User: Here are a target and a nanobody designed against it.

Target, a DksA C4-type domain-containing protein from Pseudomonadota: MTVREHEIRERQFEFDEKRRKLRDLNDLRQHIEASLDRIASGPAGSYGDNRPVEERRETLRKSLDDIDRQISETEIAMEAARSFLEESENVRDGYDRVPVAVGKGRGRGQVEHIRIVRAQRG

Starting nanobody: QVQLQESGGGLVQAGGSLRLSCAASGSISSNDIVGWYRQAPGKQREFVAISFSRVTTYAGSVKGRFTISRDNAKNTVYLQMNSLEPEDTAVYYCNVDKPEGEYWGQGTQVTVSA

Computed backbone of the complex, before any changes:
Amino acid sequence: MTVREHEIRERQFEFDEKRRKLRDLNDLRQHIEASLDRIASGPAGSYGDNRPVEERRETLRKSLDDIDRQISETEIAMEAARSFLEESENVRDGYDRVPVAVGKGRGRGQVEHIRIVRAQRG
Amino acid sequence: QVQLQESGGGLVQAGGSLRLSCAASGSISSNDIVGWYRQAPGKQREFVAISFSRVTTYAGSVKGRFTISRDNAKNTVYLQMNSLEPEDTAVYYCNVDKPEGEYWGQGTQVTVSA
């Protein structure tokens, strides 16, 4: 197995790892949203005291802030890993292209600084 | 029906460490949301840490100092607390959120002296 083939396998693993993490984060977010809906619909007594359902919901909603941040960071990391993998595959296949930095080609995000790193760093 | 029992609380000096344990009377699945919350005197209960599957999330005030972990084979959840500060003084509660509802322990007191 060549050095290039080993590199591609490692980069595939890194991409798959980020994709798996993103799936777990989205699943967690969904479970938390379901818990919030259950609290809003259920009897007050199921959650420990007579105190407002709103305090329980606010506590649980605070966890969404960190989860959403991790989702965004993981999306950025996954896109970078995909670009790195594509670069290695292009070199294997005989393309001599230098990736060009892309600021806002997708119309969504704020992830531009990660995308310029690959071919220019070496 | 799941019963939760926290342990490992106590008095510790600032800069010290404690490890909290939460033993569950029933099974804990990787699809259950497990977590730690805390409540200081006169304040609302606040989120500290959550574990679900292979992901964890932390309150900003404890990130980098606290680590949640779990051992599903032992039906136990842990909170490793390092670099403790007086502001970490609170009753710490274990929580397990399952499809049928959530379960809470009775809490364990952590007191951090200056």

Where is the site?

Reply: It covers the target's helical stretches from R20 to R38 and E55 to Q70, plus loop residues from G45 to R51. Numbering runs sequentially along each chain, with no antibody scheme. All structures and binding effects here are computed, not measured. Each design is compared with the incumbent, the best so far.

User: The binder's K98, in CDR3, only grazes target R38. Is predicted binding diminished in the K98Y variant?

Reply: No, it is about the same, so K98 stays. Tyrosine also just brushes R38, suggesting that neither side chain contributes much.

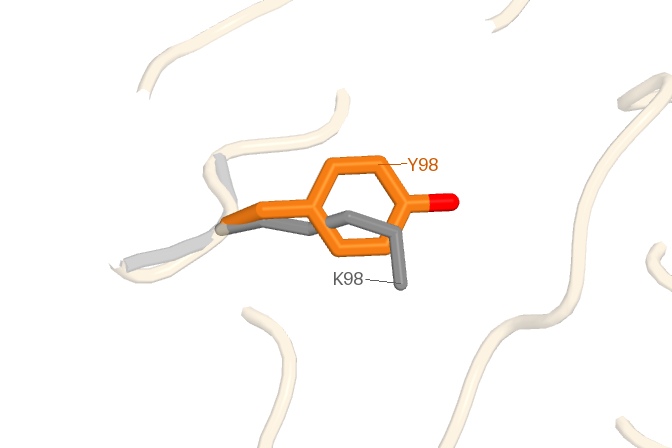
K98Y, with no target residue near enough to draw; close-ups show old side chains in gray, new ones in orange and target residues in blue. Only one of the repeated predictions is pictured each time, with dashes for its possible hydrogen bonds; a bond that most other predictions lack is treated as absent in the text.

User: The binder's F52, in CDR2, rests against target D27, L28 and H31. Does F52L improve predicted binding, or is it a liability?

Reply: It's a liability, and is dropped. No reliable pose emerges. Leucine is still hydrophobic, but probably cannot cover this helix surface as a broad ring does.

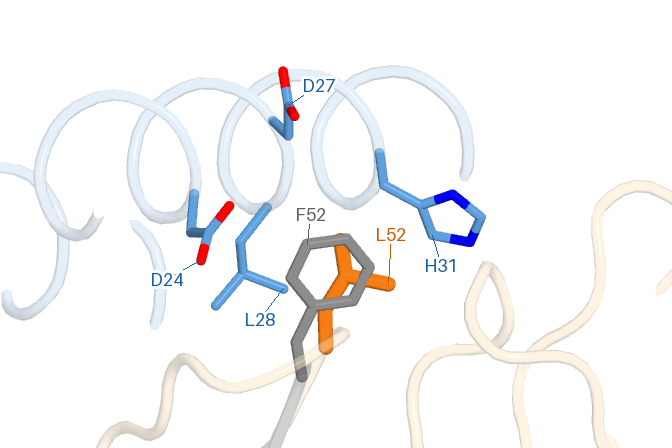
F52L beside target D24, D27, L28 and H31.

User: Would F52S, at that same ring, be a step backward?

Reply: Yes, predicted binding worsens sharply, with no dependable pose. Tiny, polar serine presumably leaves target L28 and H31 even less covered. F52 stays.

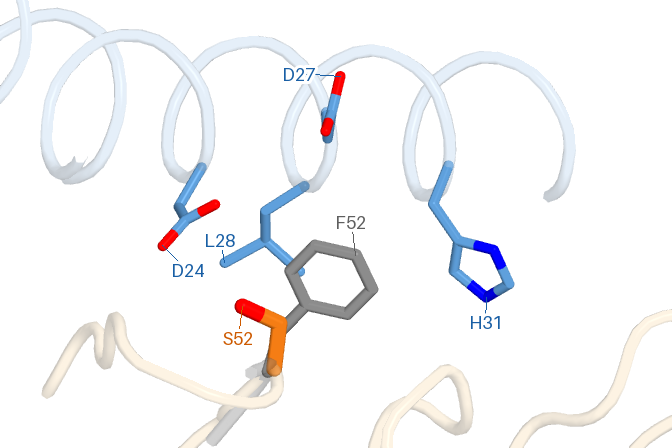
F52S with target D24, D27, L28 and H31.

User: The binder's V55, also in CDR2, touches target D24 and L25. Predict the consequence of V55L for target engagement.

Reply: Probably weaker engagement, so valine stays. The pose is uncertain, but the space may be too snug for a longer side chain.

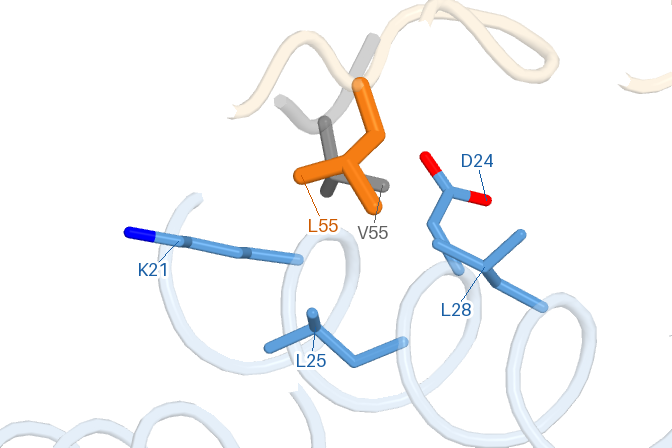
V55L near target K21, D24, L25 and L28.

User: Next, F52Q comes with D97W. Besides the ring's contacts, this involves the binder's CDR3 aspartate, which hydrogen-bonds to target S35 and forms a salt bridge with R38. Is predicted binding diminished?

Reply: Yes, greatly, and both edits are discarded. The complex cannot be placed with confidence. Losing either the ring or the charge pair could hurt, and this design cannot separate them.

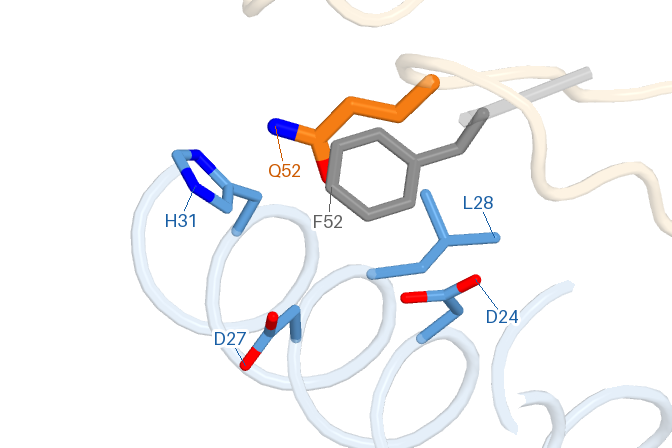
F52Q among target D24, D27, L28 and H31.

User: The binder's S53, in CDR2, hydrogen-bonds to target D24, while its E102, in CDR3, skims target Y47. Does S53H with E102Y improve predicted binding, or is it a liability?

Reply: The pair is a liability and is not kept. Y102 lies against target Y47 and R56, and H53 touches D24 without the hydrogen bond. That loss may outweigh the added packing, though neither edit is isolated.

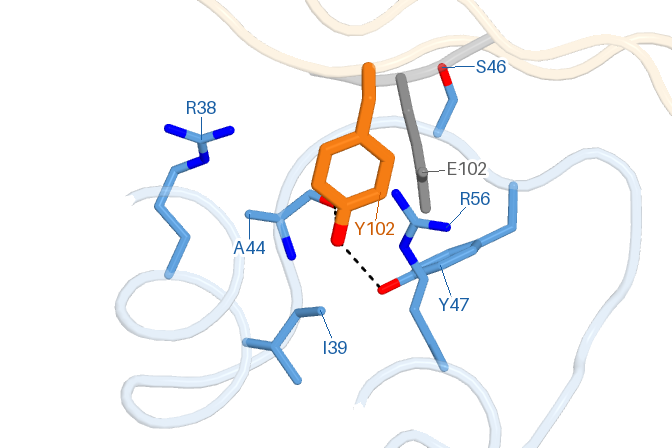
E102Y with target R38, S46, Y47, R56 and their neighbors.

User: The binder's P99, in CDR3, has no consistent target contact. Would P99K be a step backward?

Reply: No, a predicted step forward, and it becomes the incumbent. K99 leans on target H31 and makes backbone hydrogen bonds to H31 and R38. Proline restricts the backbone and lacks an amide hydrogen, so lysine may let the loop settle against the helix while adding a long side chain.

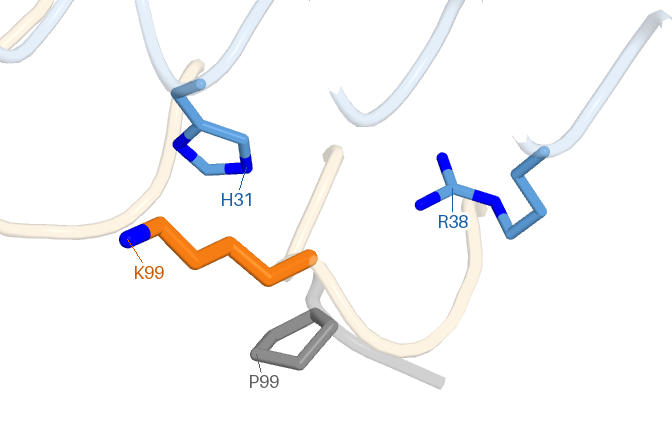
P99K beside target H31 and R38.

User: The binder's I33, in CDR1, sits against target L28 and H31. Predict the consequence of I33S.

Reply: Probably no change in engagement, so I33 stays. Serine keeps H31 but loses L28. Elsewhere, the binder's Q1 reaches target Y47, while its S53 loses the bond to D24, among other shifts. Gains and losses may cancel.

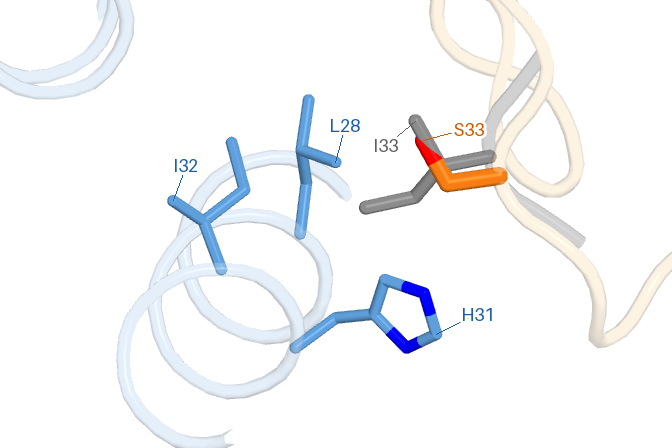
I33S near target L28, H31 and I32.

User: Back to the binder's K99, with its hold on target H31 and R38. Is predicted binding diminished in the K99I variant?

Reply: Yes, diminished, so lysine stays. Isoleucine hardly reaches either residue, and the backbone hydrogen bonds disappear. Removing proline is apparently not enough: lysine's reach, flexibility or charge seems to matter.

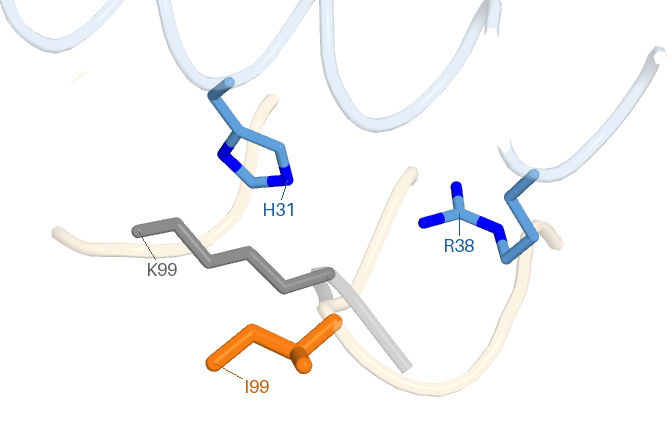
K99I beside target H31 and R38.

User: The binder's E100, in CDR3, makes only glancing contact with target R38. Does E100I improve predicted binding, or is it a liability?

Reply: It improves it and joins the incumbent. Isoleucine merely brushes target R38 and G45, so direct contacts don't explain the gain. A change in the loop's shape or charge might.

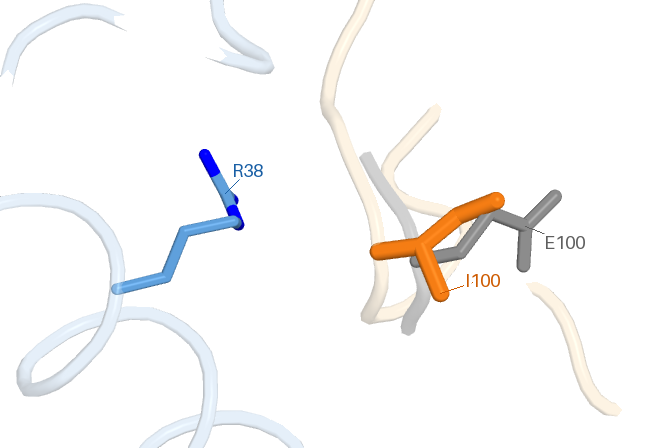
E100I next to target R38.

User: In this incumbent, the binder's G101 grazes target R38 and G45. Its E102 now pairs backbone to backbone with target G45 and Y47, hydrogen-bonds to S46 and forms a salt bridge with R56, but lies near the like-charged D49. Would G101L with E102D be a step backward?

Reply: No, a predicted step forward, and both are carried on. L101 nestles against target G45 and Y47. D102 keeps the hydrogen bonds to the loop, trades R56 for a salt bridge with R38, and no longer crowds D49. Added packing and a better-placed charge are both plausible causes.

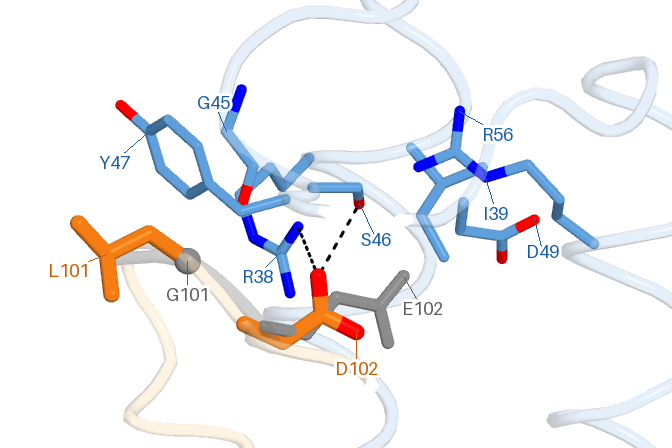
G101L and E102D with target R38, G45, S46, Y47, D49 and R56.

User: The binder's S53 still hydrogen-bonds to target D24. Predict the consequence of S53L.

Reply: Probably much weaker engagement, so serine stays. Leucine touches D24 but cannot replace the hydroxyl, and the binder's L101 loses target G45 and Y47. Like histidine earlier, it may be too bulky here. Size could matter as much as the bond, which the I33S design loses without a predicted penalty.

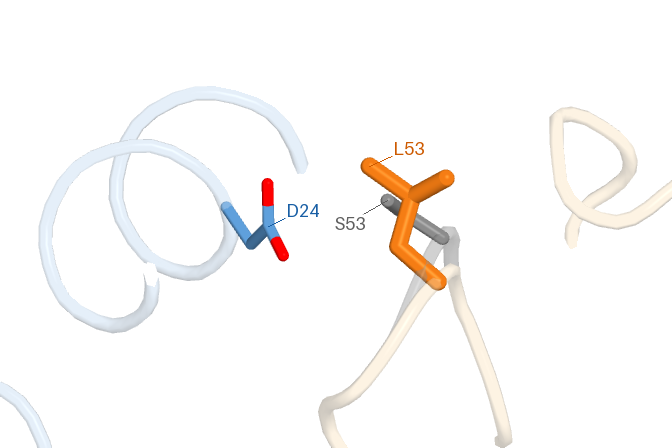
S53L against target D24.

User: The binder's D102 links target R38 with the G45 to Y47 loop. Is predicted binding diminished in the D102I variant?

Reply: Yes, severely, and the edit is rejected. Isoleucine makes no lasting target contact. The binder's T57 and Y58 also lose contacts with target D66, and a new salt bridge from its R54 to target E17 does not compensate. The carboxylate probably anchors CDR3 and steadies the wider pose.

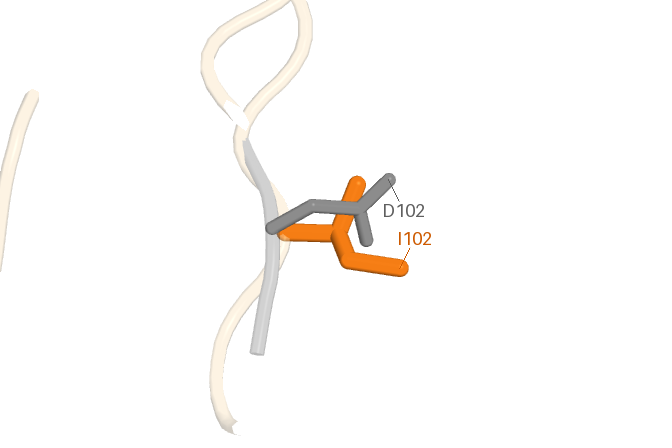
D102I, with the old binder overlaid on the new pose and no target residue near enough to draw.

User: The binder's N31, in CDR1, lightly touches target H31. Does N31D improve predicted binding, or is it a liability?

Reply: Neither; it's neutral, so N31 stays. D31 gains a backbone hydrogen bond to target H31, while the binder's I50 loses target L28, perhaps an even trade.

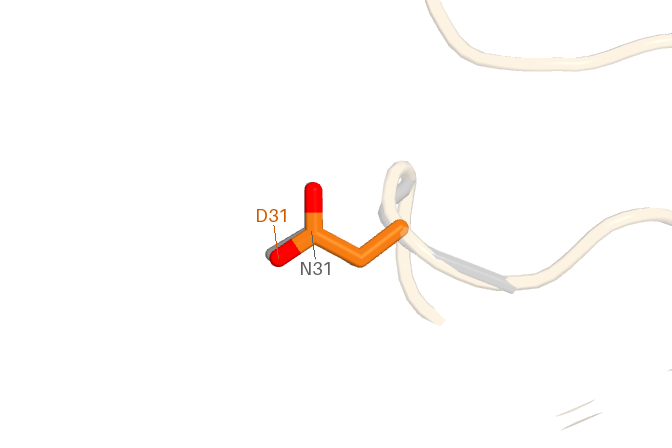
N31D, with no target residue within drawing range.

User: The binder's I33 contacts target L28 and H31, and its I100 skims R38 and G45. Would I33V with I100D be a step backward?

Reply: Yes, predicted binding worsens greatly, and neither is kept. V33 retains its partners and D100 grazes R38, but the binder's D97 and K99 lose hydrogen bonds to target H31. Since position 33 tolerates serine, and replacing an acid at 100 is favorable earlier, I100D is the likelier cause, though that is unproven.

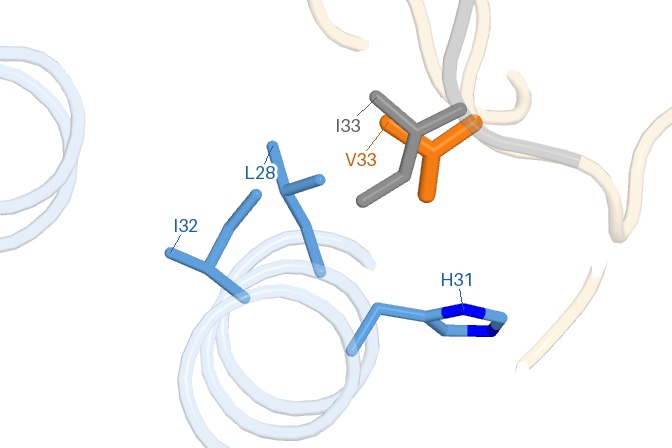
I33V near target L28, H31 and I32.

User: The binder's I50, in CDR2, touches target L28, and its D102 holds R38 and the loop. Predict the consequence of I50Y with D102S.

Reply: Probably far weaker engagement, with no trustworthy pose, so both are dropped. Losing the carboxylate fits the D102I result, but tyrosine could also crowd L28.

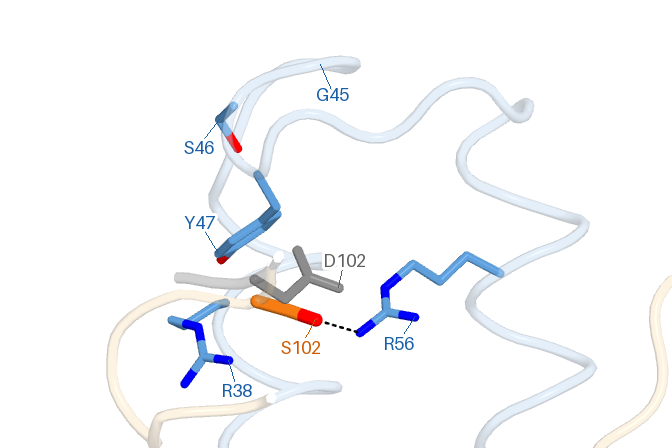
D102S with target R38, G45, S46, Y47 and R56.

User: The binder's K99 now touches target A34 as well as H31 and R38, while its I100 remains peripheral. Is predicted binding diminished by K99M with I100V?

Reply: Yes, markedly, and the incumbent stands. No convincing pose appears. Methionine is long and flexible but uncharged, hinting that lysine's amine matters, although valine may share the blame.

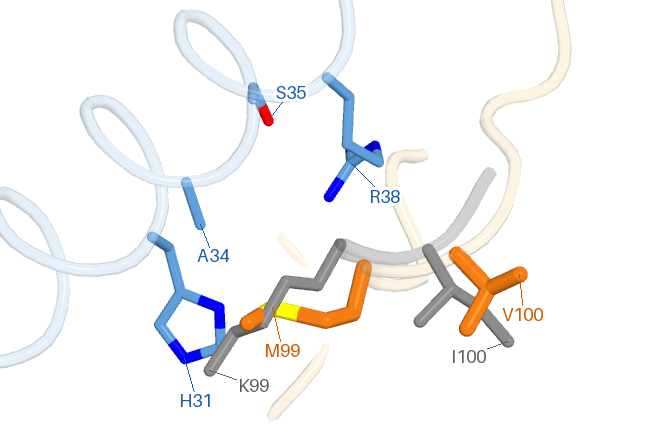
K99M and I100V beside target H31, A34, S35 and R38.

User: Does V55F with K99W improve predicted binding, or is it a liability? The binder's valine meets target D24 and L25, and its lysine H31, A34 and R38.

Reply: It's a large liability, without a settled pose, and is discarded. Both rings may be too bulky. Each position also fares worse with an earlier single edit, so either could be responsible.

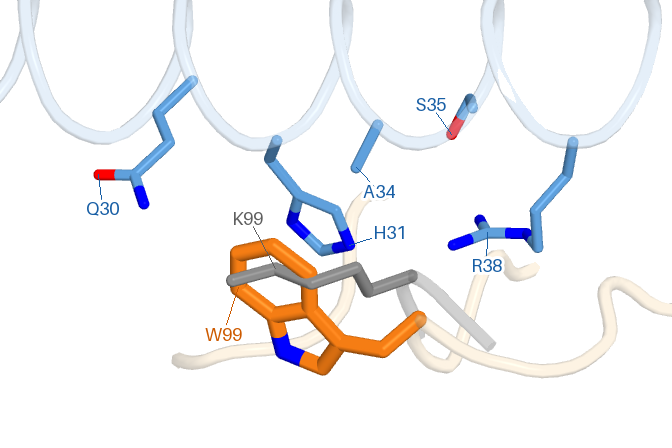
K99W with target Q30, H31, A34, S35 and R38.

User: Which design comes out best?

Reply: The one carrying P99K, E100I, G101L and E102D, all in CDR3. It is predicted to bind far better than the start, with a confidently modelled interface.

Its sequence: QVQLQESGGGLVQAGGSLRLSCAASGSISSNDIVGWYRQAPGKQREFVAISFSRVTTYAGSVKGRFTISRDNAKNTVYLQMNSLEPEDTAVYYCNVDKKILDYWGQGTQVTVSA

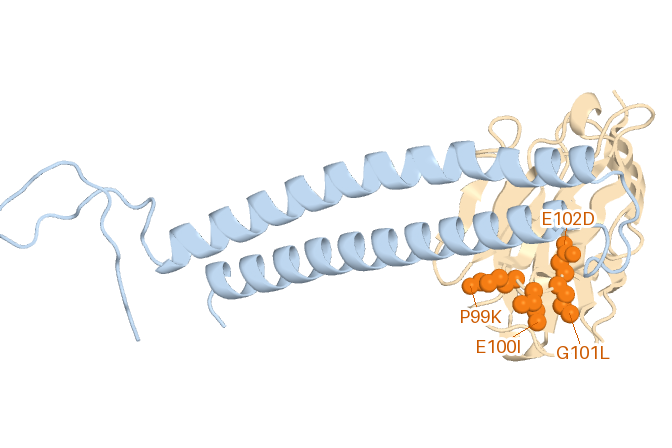
The whole final complex, with the target pale blue, the binder pale orange and side chains that differ from the start as orange spheres.

User: So what does this target want from a binder?

Reply: In CDR2, the predictions favor an aromatic F52 over target D27 and L28, a small, hydrogen-bonding S53 at target D24, and a compact V55 beside target L25. In CDR3, they favor lysine at 99 along target H31 and A34, isoleucine over an acid at 100, and leucine at 101 against the target loop, paired with aspartate at 102 linking that loop to target R38.

The modelled interface also uses the binder's D97 at target H31, S35 and R38, its T57, Y58 and K63 at target D66, and its W104 along target Y47 to D49, though none is edited alone. Binder positions 31, 33 and 98 tolerate the single edits tried.

The predictions argue against removing the ring at 52, enlarging 53 or 55, making 99 hydrophobic, or giving up the acid at 102.